# A nanobody against an archaeal HTH domain-containing protein

The binder covers a patch of beta strand, bordered by loops and helices, on an HTH domain-containing protein from Archaea. The patch mixes hydrophobic side chains with polar and acidic ones. All structures and binding effects described here are computed, not measured.

Target sequence: MIDFACKRFDLNEVIKCGLNLTKSDYKILQYLVFESKDVISSEEISKKLKIDVSTAQRSLKKLRDQGLVHRSQINLSPGGYVYVYSAKNRNELKKMILEIVNNWSKKVEDELNSWSKK

Starting nanobody: QVQLVESGGGLVQAGGSLRLSCAASGRTLSRSVMGWFRQAPGKEREFVAVVLWSGIYTDYAHSVKGRFTISRDNAKNTVYLQMNSLKPEDTAVYYCAVYLIDDSGPPNEYWGQGTQVTVSS

Folding the sequences together gives this model.
């Protein structure tokens, strides 16, 4: 089963929907989790993935707010800094996705169990 | 655990050029940010240039933009600073720095001993 309701299973679509990600959000997440082994700036992400810098910055903020991406600040004393980004652990991503699917399963189960109450 | 060795400093006339090198050893420098700082006599250490691992992102202090170029060679674990159109104001001890990113805390910083650059009128 690729999706619910007679659609083909596609893990990429499950992840995007489950984490409420746009195409750009997911492209950046995939790159950071699976392709990049290094810390990277929003400008480098923009160039590598051919995504507008402002879009990359918005996606990175969203991914950080969801706990999927870590931002490090390097102080360039005096007065300057640079932000670099890295993905959090693959096991944490896996756990988040499975929790979403399990919560859906539990909601279905709870509804079905209400059919038996008297 | 990271040793940094700067080279390429010296005495040069105004308008001249120098190329500084900083070789890093001791451990793998993936996830690293490398940079150059300088300190003139009686002044605080100031930022000069920074380059991220890929070499794509660089940034410069305003006073050196257009004259200095930072680059890195990851196969040699080395960062370079090409300094052109040197001015007497560029006279300082130049320090190499490496920042290793730690997921659980602030970056670990490593500094070289510095190399003297003197620009005469």

The target's strands contribute His70, Ser72, Ile74 and Val84, its loops Asp38, Val39, Ser41 and Leu76, and its helices Glu43, Glu44 and Glu92. Numbering is sequential along each chain, not by an antibody scheme.

Each step mutates the baseline, the best design so far. The first baseline is the starting nanobody, which has no reliable placement on the target.

## Step 1: Ile56Gln, Tyr57Lys, Ile101Val

With Ile56Gln and Tyr57Lys in CDR2 and Ile101Val in CDR3, the modelled interface deteriorates. All three give up hydrophobic surface, but neither design docks reliably, so contacts cannot explain the difference.

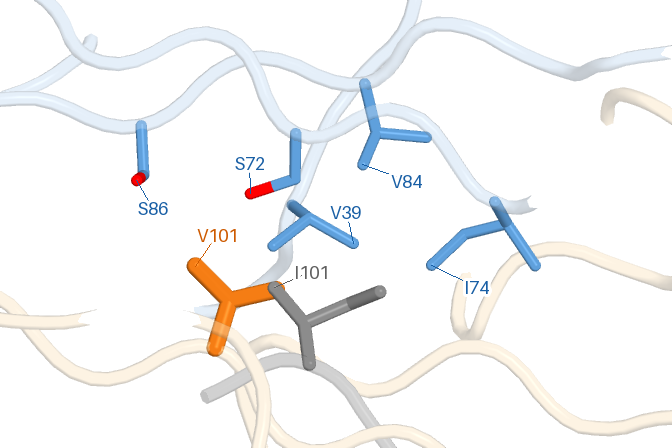
Ile101Val near target Val39, Ser72 and Val84, with the old side chain gray, the new one orange and target residues blue. Dashes in these pictures mark polar contacts in a single prediction; some don't hold up in repeat predictions, and the text doesn't count them.

## Step 2: Arg31Ala, Gly55Lys, Tyr57Gln

Arg31Ala in CDR1, with Gly55Lys and Tyr57Gln in CDR2, is disfavored by the calculation. A positive charge moves between loops and an aromatic ring goes, while the placement remains uncertain.

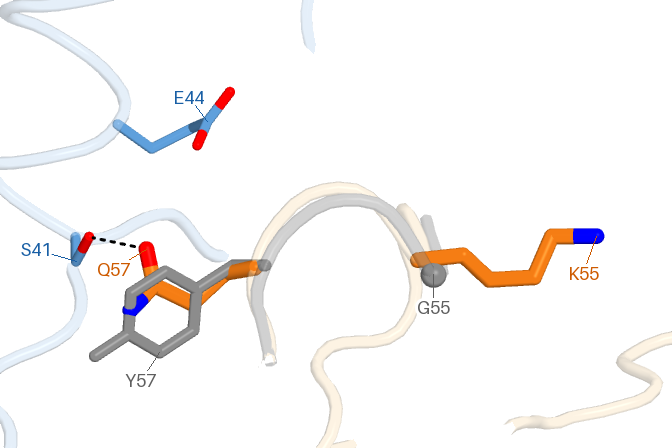
Tyr57Gln and Gly55Lys with target Ser41 and Glu44, the old binder overlaid on the new pose.

## Step 3: Leu52Ile, Ser54Thr, Gly55Asn

The CDR2 mutations Leu52Ile, Ser54Thr and Gly55Asn reduce predicted binding. Adding beta-branched residues and removing a glycine may restrict the loop, though no dependable pose supports that inference.

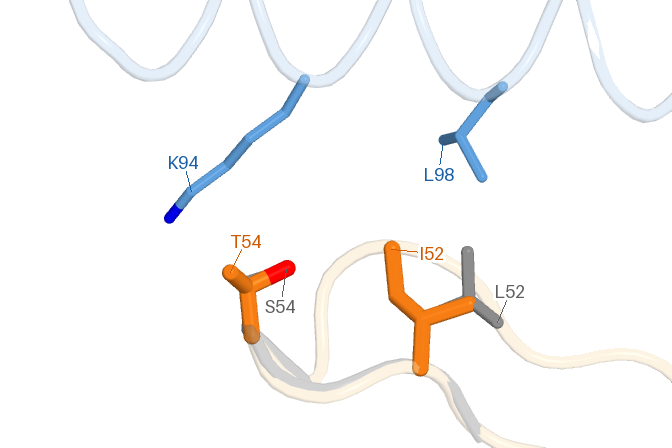
Leu52Ile and Ser54Thr with target Lys94 and Leu98, the old binder overlaid on the new pose.

## Step 4: Ser54Asn

Ser54Asn alone is predicted to destabilize the complex. An amide replaces a small CDR2 hydroxyl, but with both placements uncertain, the cause is unclear.

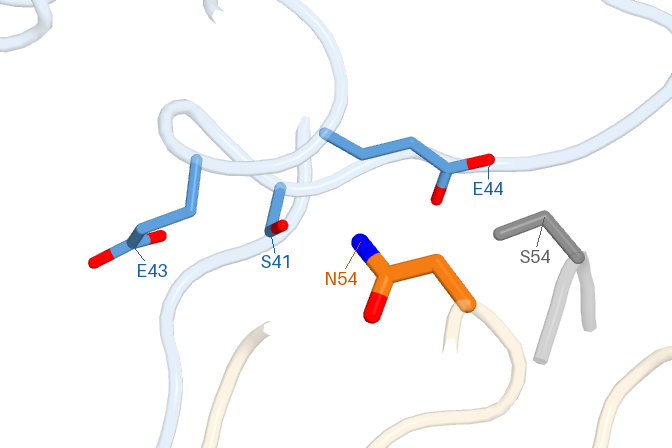
Ser54Asn near target Ser41, Glu43 and Glu44.

## Step 5: Ser30Gln, Arg31Glu, Pro107Asp

The modelled interaction gets weaker with Ser30Gln and Arg31Glu in CDR1 and Pro107Asp in CDR3. Extra negative charge may suit this partly acidic patch poorly, although there are no trustworthy contacts to check. The starting sequence remains the baseline.

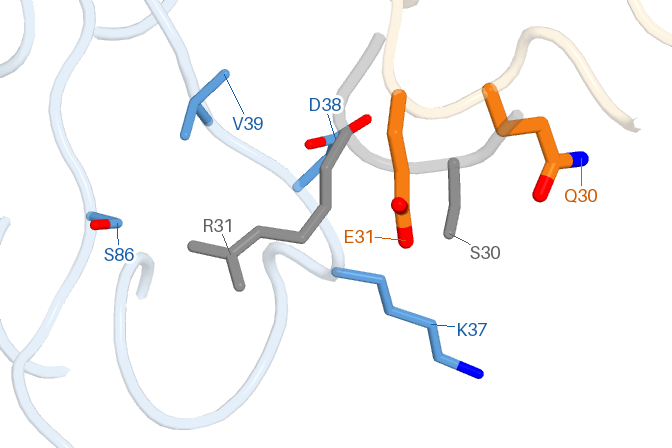
Arg31Glu and Ser30Gln near target Lys37, Asp38 and Ser86.

## Step 6: Tyr99Trp

With Tyr99Trp in CDR3, the modelled interface improves. The nanobody now adopts a defined pose, with Trp99 resting against target Ile74. The broader indole probably covers this hydrophobic strand residue better than tyrosine can. The mutation enters the baseline.

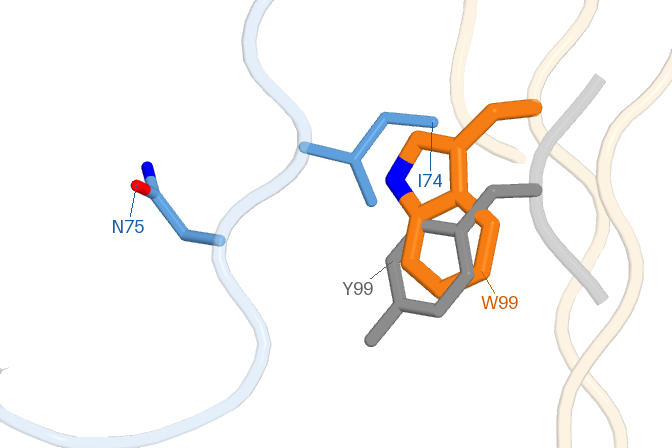
Tyr99Trp beside target Ile74 and Asn75.

## Step 7: Arg31Gly, Ser54Arg, Gly105Asn

Arg31Gly, Ser54Arg and Gly105Asn sharply reduce predicted binding. In the baseline, binder Arg31 grazes the target loop around Asp38, Ser54 hydrogen-bonds to target Glu44, and Gly105 in CDR3 brushes target His70. The variant loses its defined pose, and any of the three could be responsible.

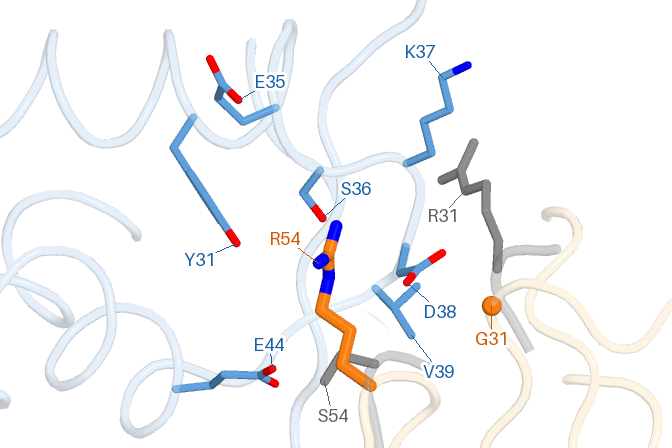
Ser54Arg and Arg31Gly with target Asp38, Val39 and Glu44.

## Step 8: Ser54Gly, Tyr57His, Pro107Leu

Together, Ser54Gly, Tyr57His and Pro107Leu are strongly disfavored by the calculation. Binder Tyr57 normally lies against target Ser41, Glu43 and Glu44, and Pro107 against target Ser72. The variant no longer docks reliably, perhaps because it both shrinks that ring and removes the hydroxyl that bonds to Glu44.

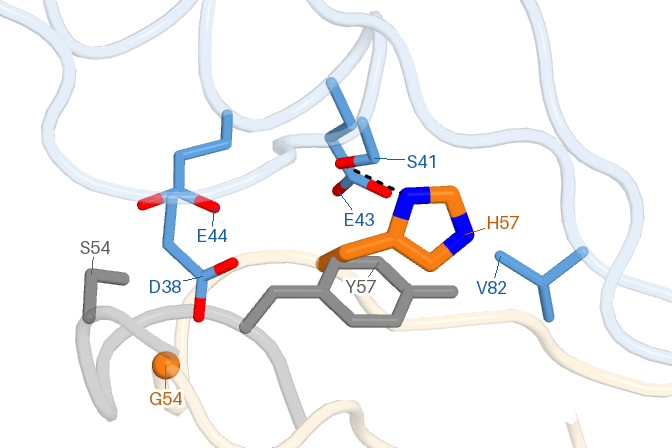
Tyr57His and Ser54Gly near target Ser41, Glu43 and Glu44.

## Step 9: Ser104Asp

Ser104Asp in CDR3 leaves predicted binding essentially unchanged. The serine has no consistent partner and the aspartate only skims target His70, which suggests a peripheral side chain. The mutation is not kept.

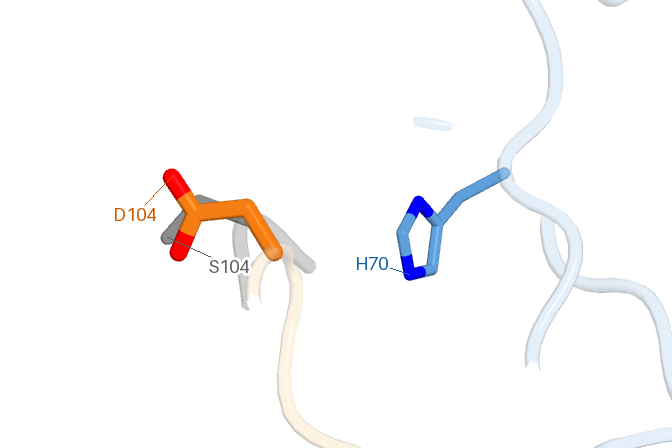
Ser104Asp beside target His70.

## Step 10: Leu52Phe, Ser54Asn, Trp99Glu

The modelled interface deteriorates severely with Leu52Phe, Ser54Asn and Trp99Glu. Baseline Leu52 nestles against target Ile40, Ser41 and Val84, while Ser54 engages target Glu44 and Trp99 covers target Ile74. The pose becomes uncertain. A carboxylate is a poor partner for isoleucine, but its effect is not isolated here.

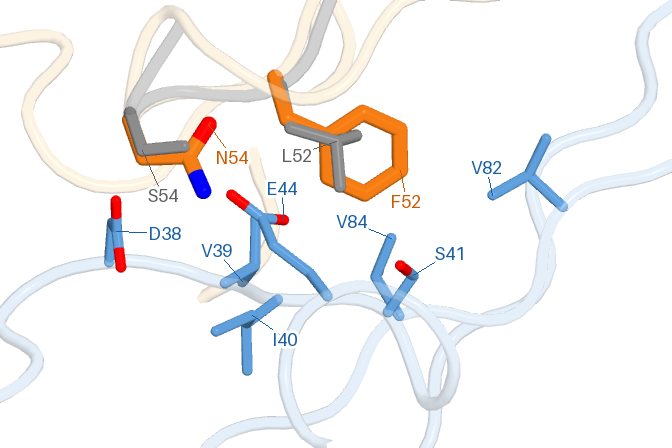
Leu52Phe and Ser54Asn with target Ser41, Glu44 and Val84, the variant overlaid on the earlier pose.

## Step 11: Gly105Tyr

On its own, Gly105Tyr weakens the modelled interaction. The glycine lightly touches target His70, whereas the tyrosine variant has no dependable placement. This part of CDR3 may need glycine's small size or backbone freedom.

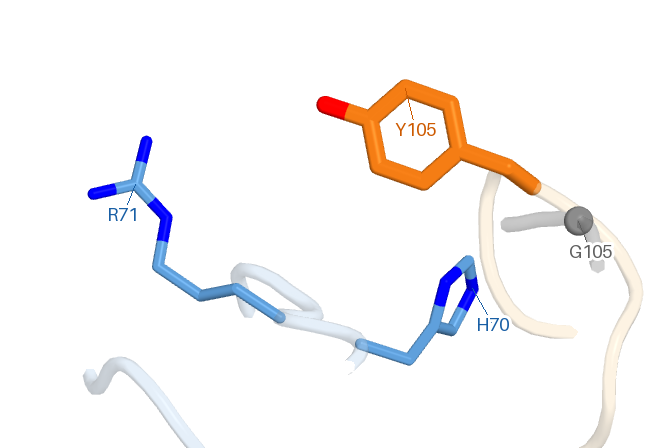
Gly105Tyr near target His70 and Arg71.

## Step 12: Leu52Val, Tyr57Gln, Asp103Asn

Leu52Val, Tyr57Gln and Asp103Asn are predicted to destabilize the complex greatly. The CDR2 mutations trim side chains that flank target Ser41, while Asp103 in CDR3 has only glancing contact with target His70, Ala87 and Asn89. Reduced CDR2 packing is a plausible reason why reliable docking disappears.

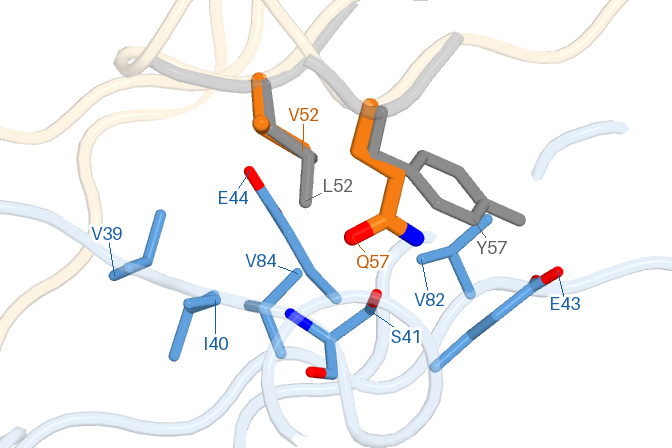
Tyr57Gln and Leu52Val with target Ser41, Glu43 and Val84, the variant overlaid on the earlier pose.

## Step 13: Ile56Leu

The calculation is about indifferent to Ile56Leu in CDR2. Both isomers lean on target Glu44, and leucine also reaches target Lys48. Touching these charged helix residues apparently adds little, and the baseline keeps isoleucine.

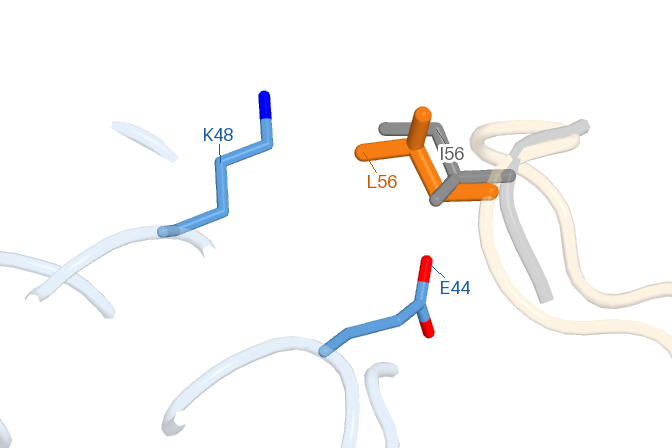
Ile56Leu beside target Glu44 and Lys48.

## Step 14: Ser54Ile, Tyr57Asn, Gly105Met

Predicted binding falls steeply with Ser54Ile, Tyr57Asn and Gly105Met. These remove the hydroxyl that bonds to target Glu44, the ring beside it and the glycine near target His70. No convincing pose remains, and the contributions cannot be separated.

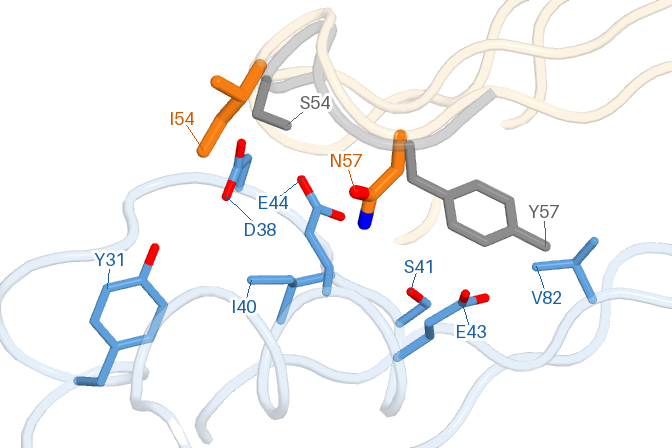
Tyr57Asn and Ser54Ile with target Ser41, Glu43 and Glu44, the variant overlaid on the earlier pose.

## Step 15: Trp53Pro

Trp53Pro in CDR2 is predicted to stabilize the complex. Tryptophan rests on target Asp38, while proline meets both Asp38 and Val39. Elsewhere, binder Asp102 gains a backbone hydrogen bond to target His70, and Ile56 stops packing against target Glu44. The compact, rigid ring may let the nanobody settle more snugly. Pro53 joins Trp99 in the baseline.

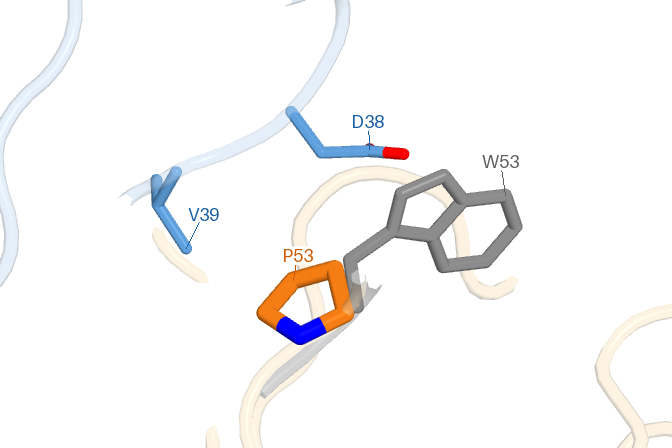
Trp53Pro beside target Asp38 and Val39.

## Step 16: Ser104Asp, Pro106Arg, Pro107Val

The modelled interaction gets stronger with Ser104Asp, Pro106Arg and Pro107Val in CDR3. Position 104, previously without a partner, makes a backbone hydrogen bond to target His70, although its new charge lies near target Glu92. Position 106 stays free of steady contact. Val107 keeps the proline's contact with target Ser72 but not with Ile74.

Binder Gly105 gains a backbone hydrogen bond to target Ser72, while Asp102 loses its bond to His70. Replacing the prolines may let the loop align with the strand. Ser104Asp alone was neutral on an earlier baseline, and no single mutation can be credited. All three are carried forward.

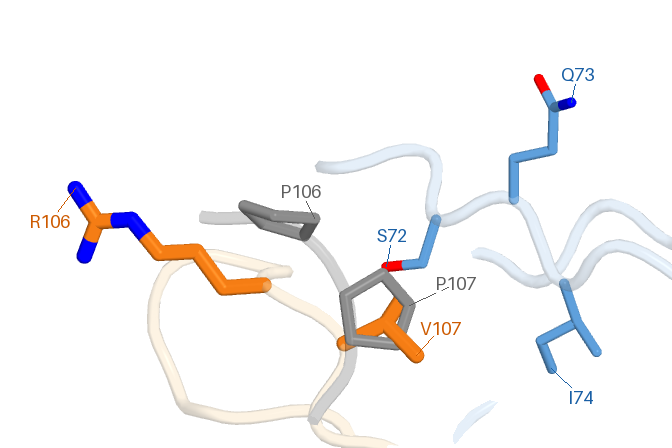
Pro107Val and Pro106Arg near target Ser72, Gln73 and Ile74.

## Step 17: Asp103Lys

With Asp103Lys, predicted binding is about the same. The aspartate makes a backbone hydrogen bond to target His70, which lysine merely brushes. Neither that bond nor the side chain's charge seems decisive, and Asp103 stays.

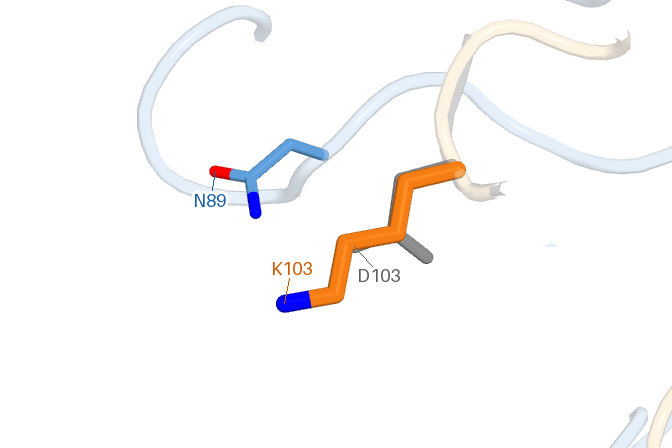
Asp103Lys near target Asn89.

## Step 18: Val33Thr, Tyr57Asn, Gly105Arg

Val33Thr, Tyr57Asn and Gly105Arg are heavily disfavored by the calculation. In the baseline, Val33 in CDR1 contacts target Ile74, Tyr57 covers target Glu43 and Glu44, and Gly105 bonds to target Ser72. The variant has no settled pose. Added polarity, a lost ring and added bulk could each contribute.

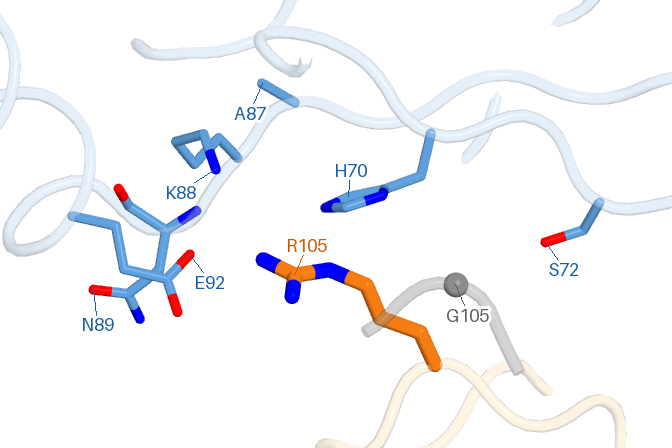
Gly105Arg with target His70, Ser72 and Glu92.

## Step 19: Leu52Arg, Ile56His, Asp103Ser

With Leu52Arg, Ile56His and Asp103Ser, the modelled interface deteriorates markedly. Arg52 trades leucine's packing against target Ser41, Glu44 and Val84 for a salt bridge to Glu44 and a hydrogen bond to the Val39 backbone. His56 loses isoleucine's faint contact with Glu44, and Ser103 preserves the backbone bond to target His70.

Binder Val107 gains contact with target Ile74, but Arg31 loses its backbone bond to target Asp38 and Ile101 leaves target Val84. The new polar contacts probably fail to repay the loss of hydrophobic cover on Val84. The baseline stands.

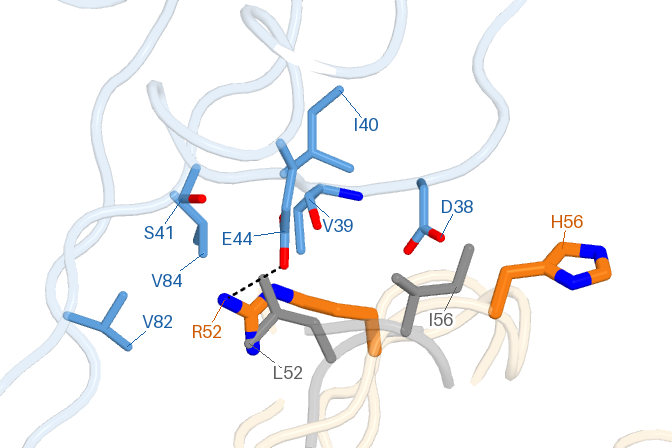
Leu52Arg and Ile56His with target Val39, Glu44 and Val84.

## The final design

The best design comes from step 16 and carries Trp53Pro, Tyr99Trp, Ser104Asp, Pro106Arg and Pro107Val. Its predicted binding is far better than that of the start, with moderate confidence in the modelled interface.

Final nanobody: QVQLVESGGGLVQAGGSLRLSCAASGRTLSRSVMGWFRQAPGKEREFVAVVLPSGIYTDYAHSVKGRFTISRDNAKNTVYLQMNSLKPEDTAVYYCAVWLIDDDGRVNEYWGQGTQVTVSS

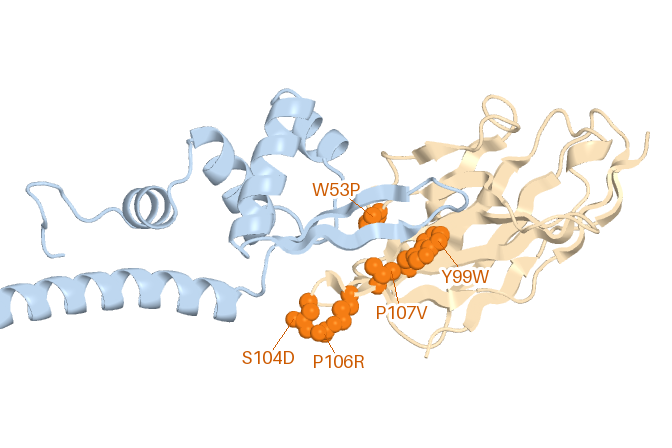
The final complex, with the target pale blue, the binder pale orange and side chains that differ from the start as orange spheres.

## What this target wants from a binder

The predictions favor hydrophobic cover for the target's strands: Trp99 and Val33 on target Ile74, and Leu52 and Ile101 on target Val84. Binder Phe37, Phe47 and Val50 surround target Leu76, although these positions are untested.

At the target's acidic edge, they favor compact Pro53 against Asp38 and Val39, the Ser54 hydroxyl at Glu44, and the Tyr57 ring over Glu43 and Glu44. Binder Arg31 adds hydrogen bonds to target Asp38 and Ser86. Along target His70 and Ser72, the favored CDR3 uses backbone hydrogen bonds from positions 103 to 105, with glycine at 105 and valine packing at 107. Positions 56, 103 and 104 tolerate the single mutations tried.

The calculations argue against adding a side chain at 105, trading hydrophobic packing for charge, or replacing Leu52, Ser54 or Tyr57. Most of that evidence comes from combined mutations, so the need for each individual residue remains an inference.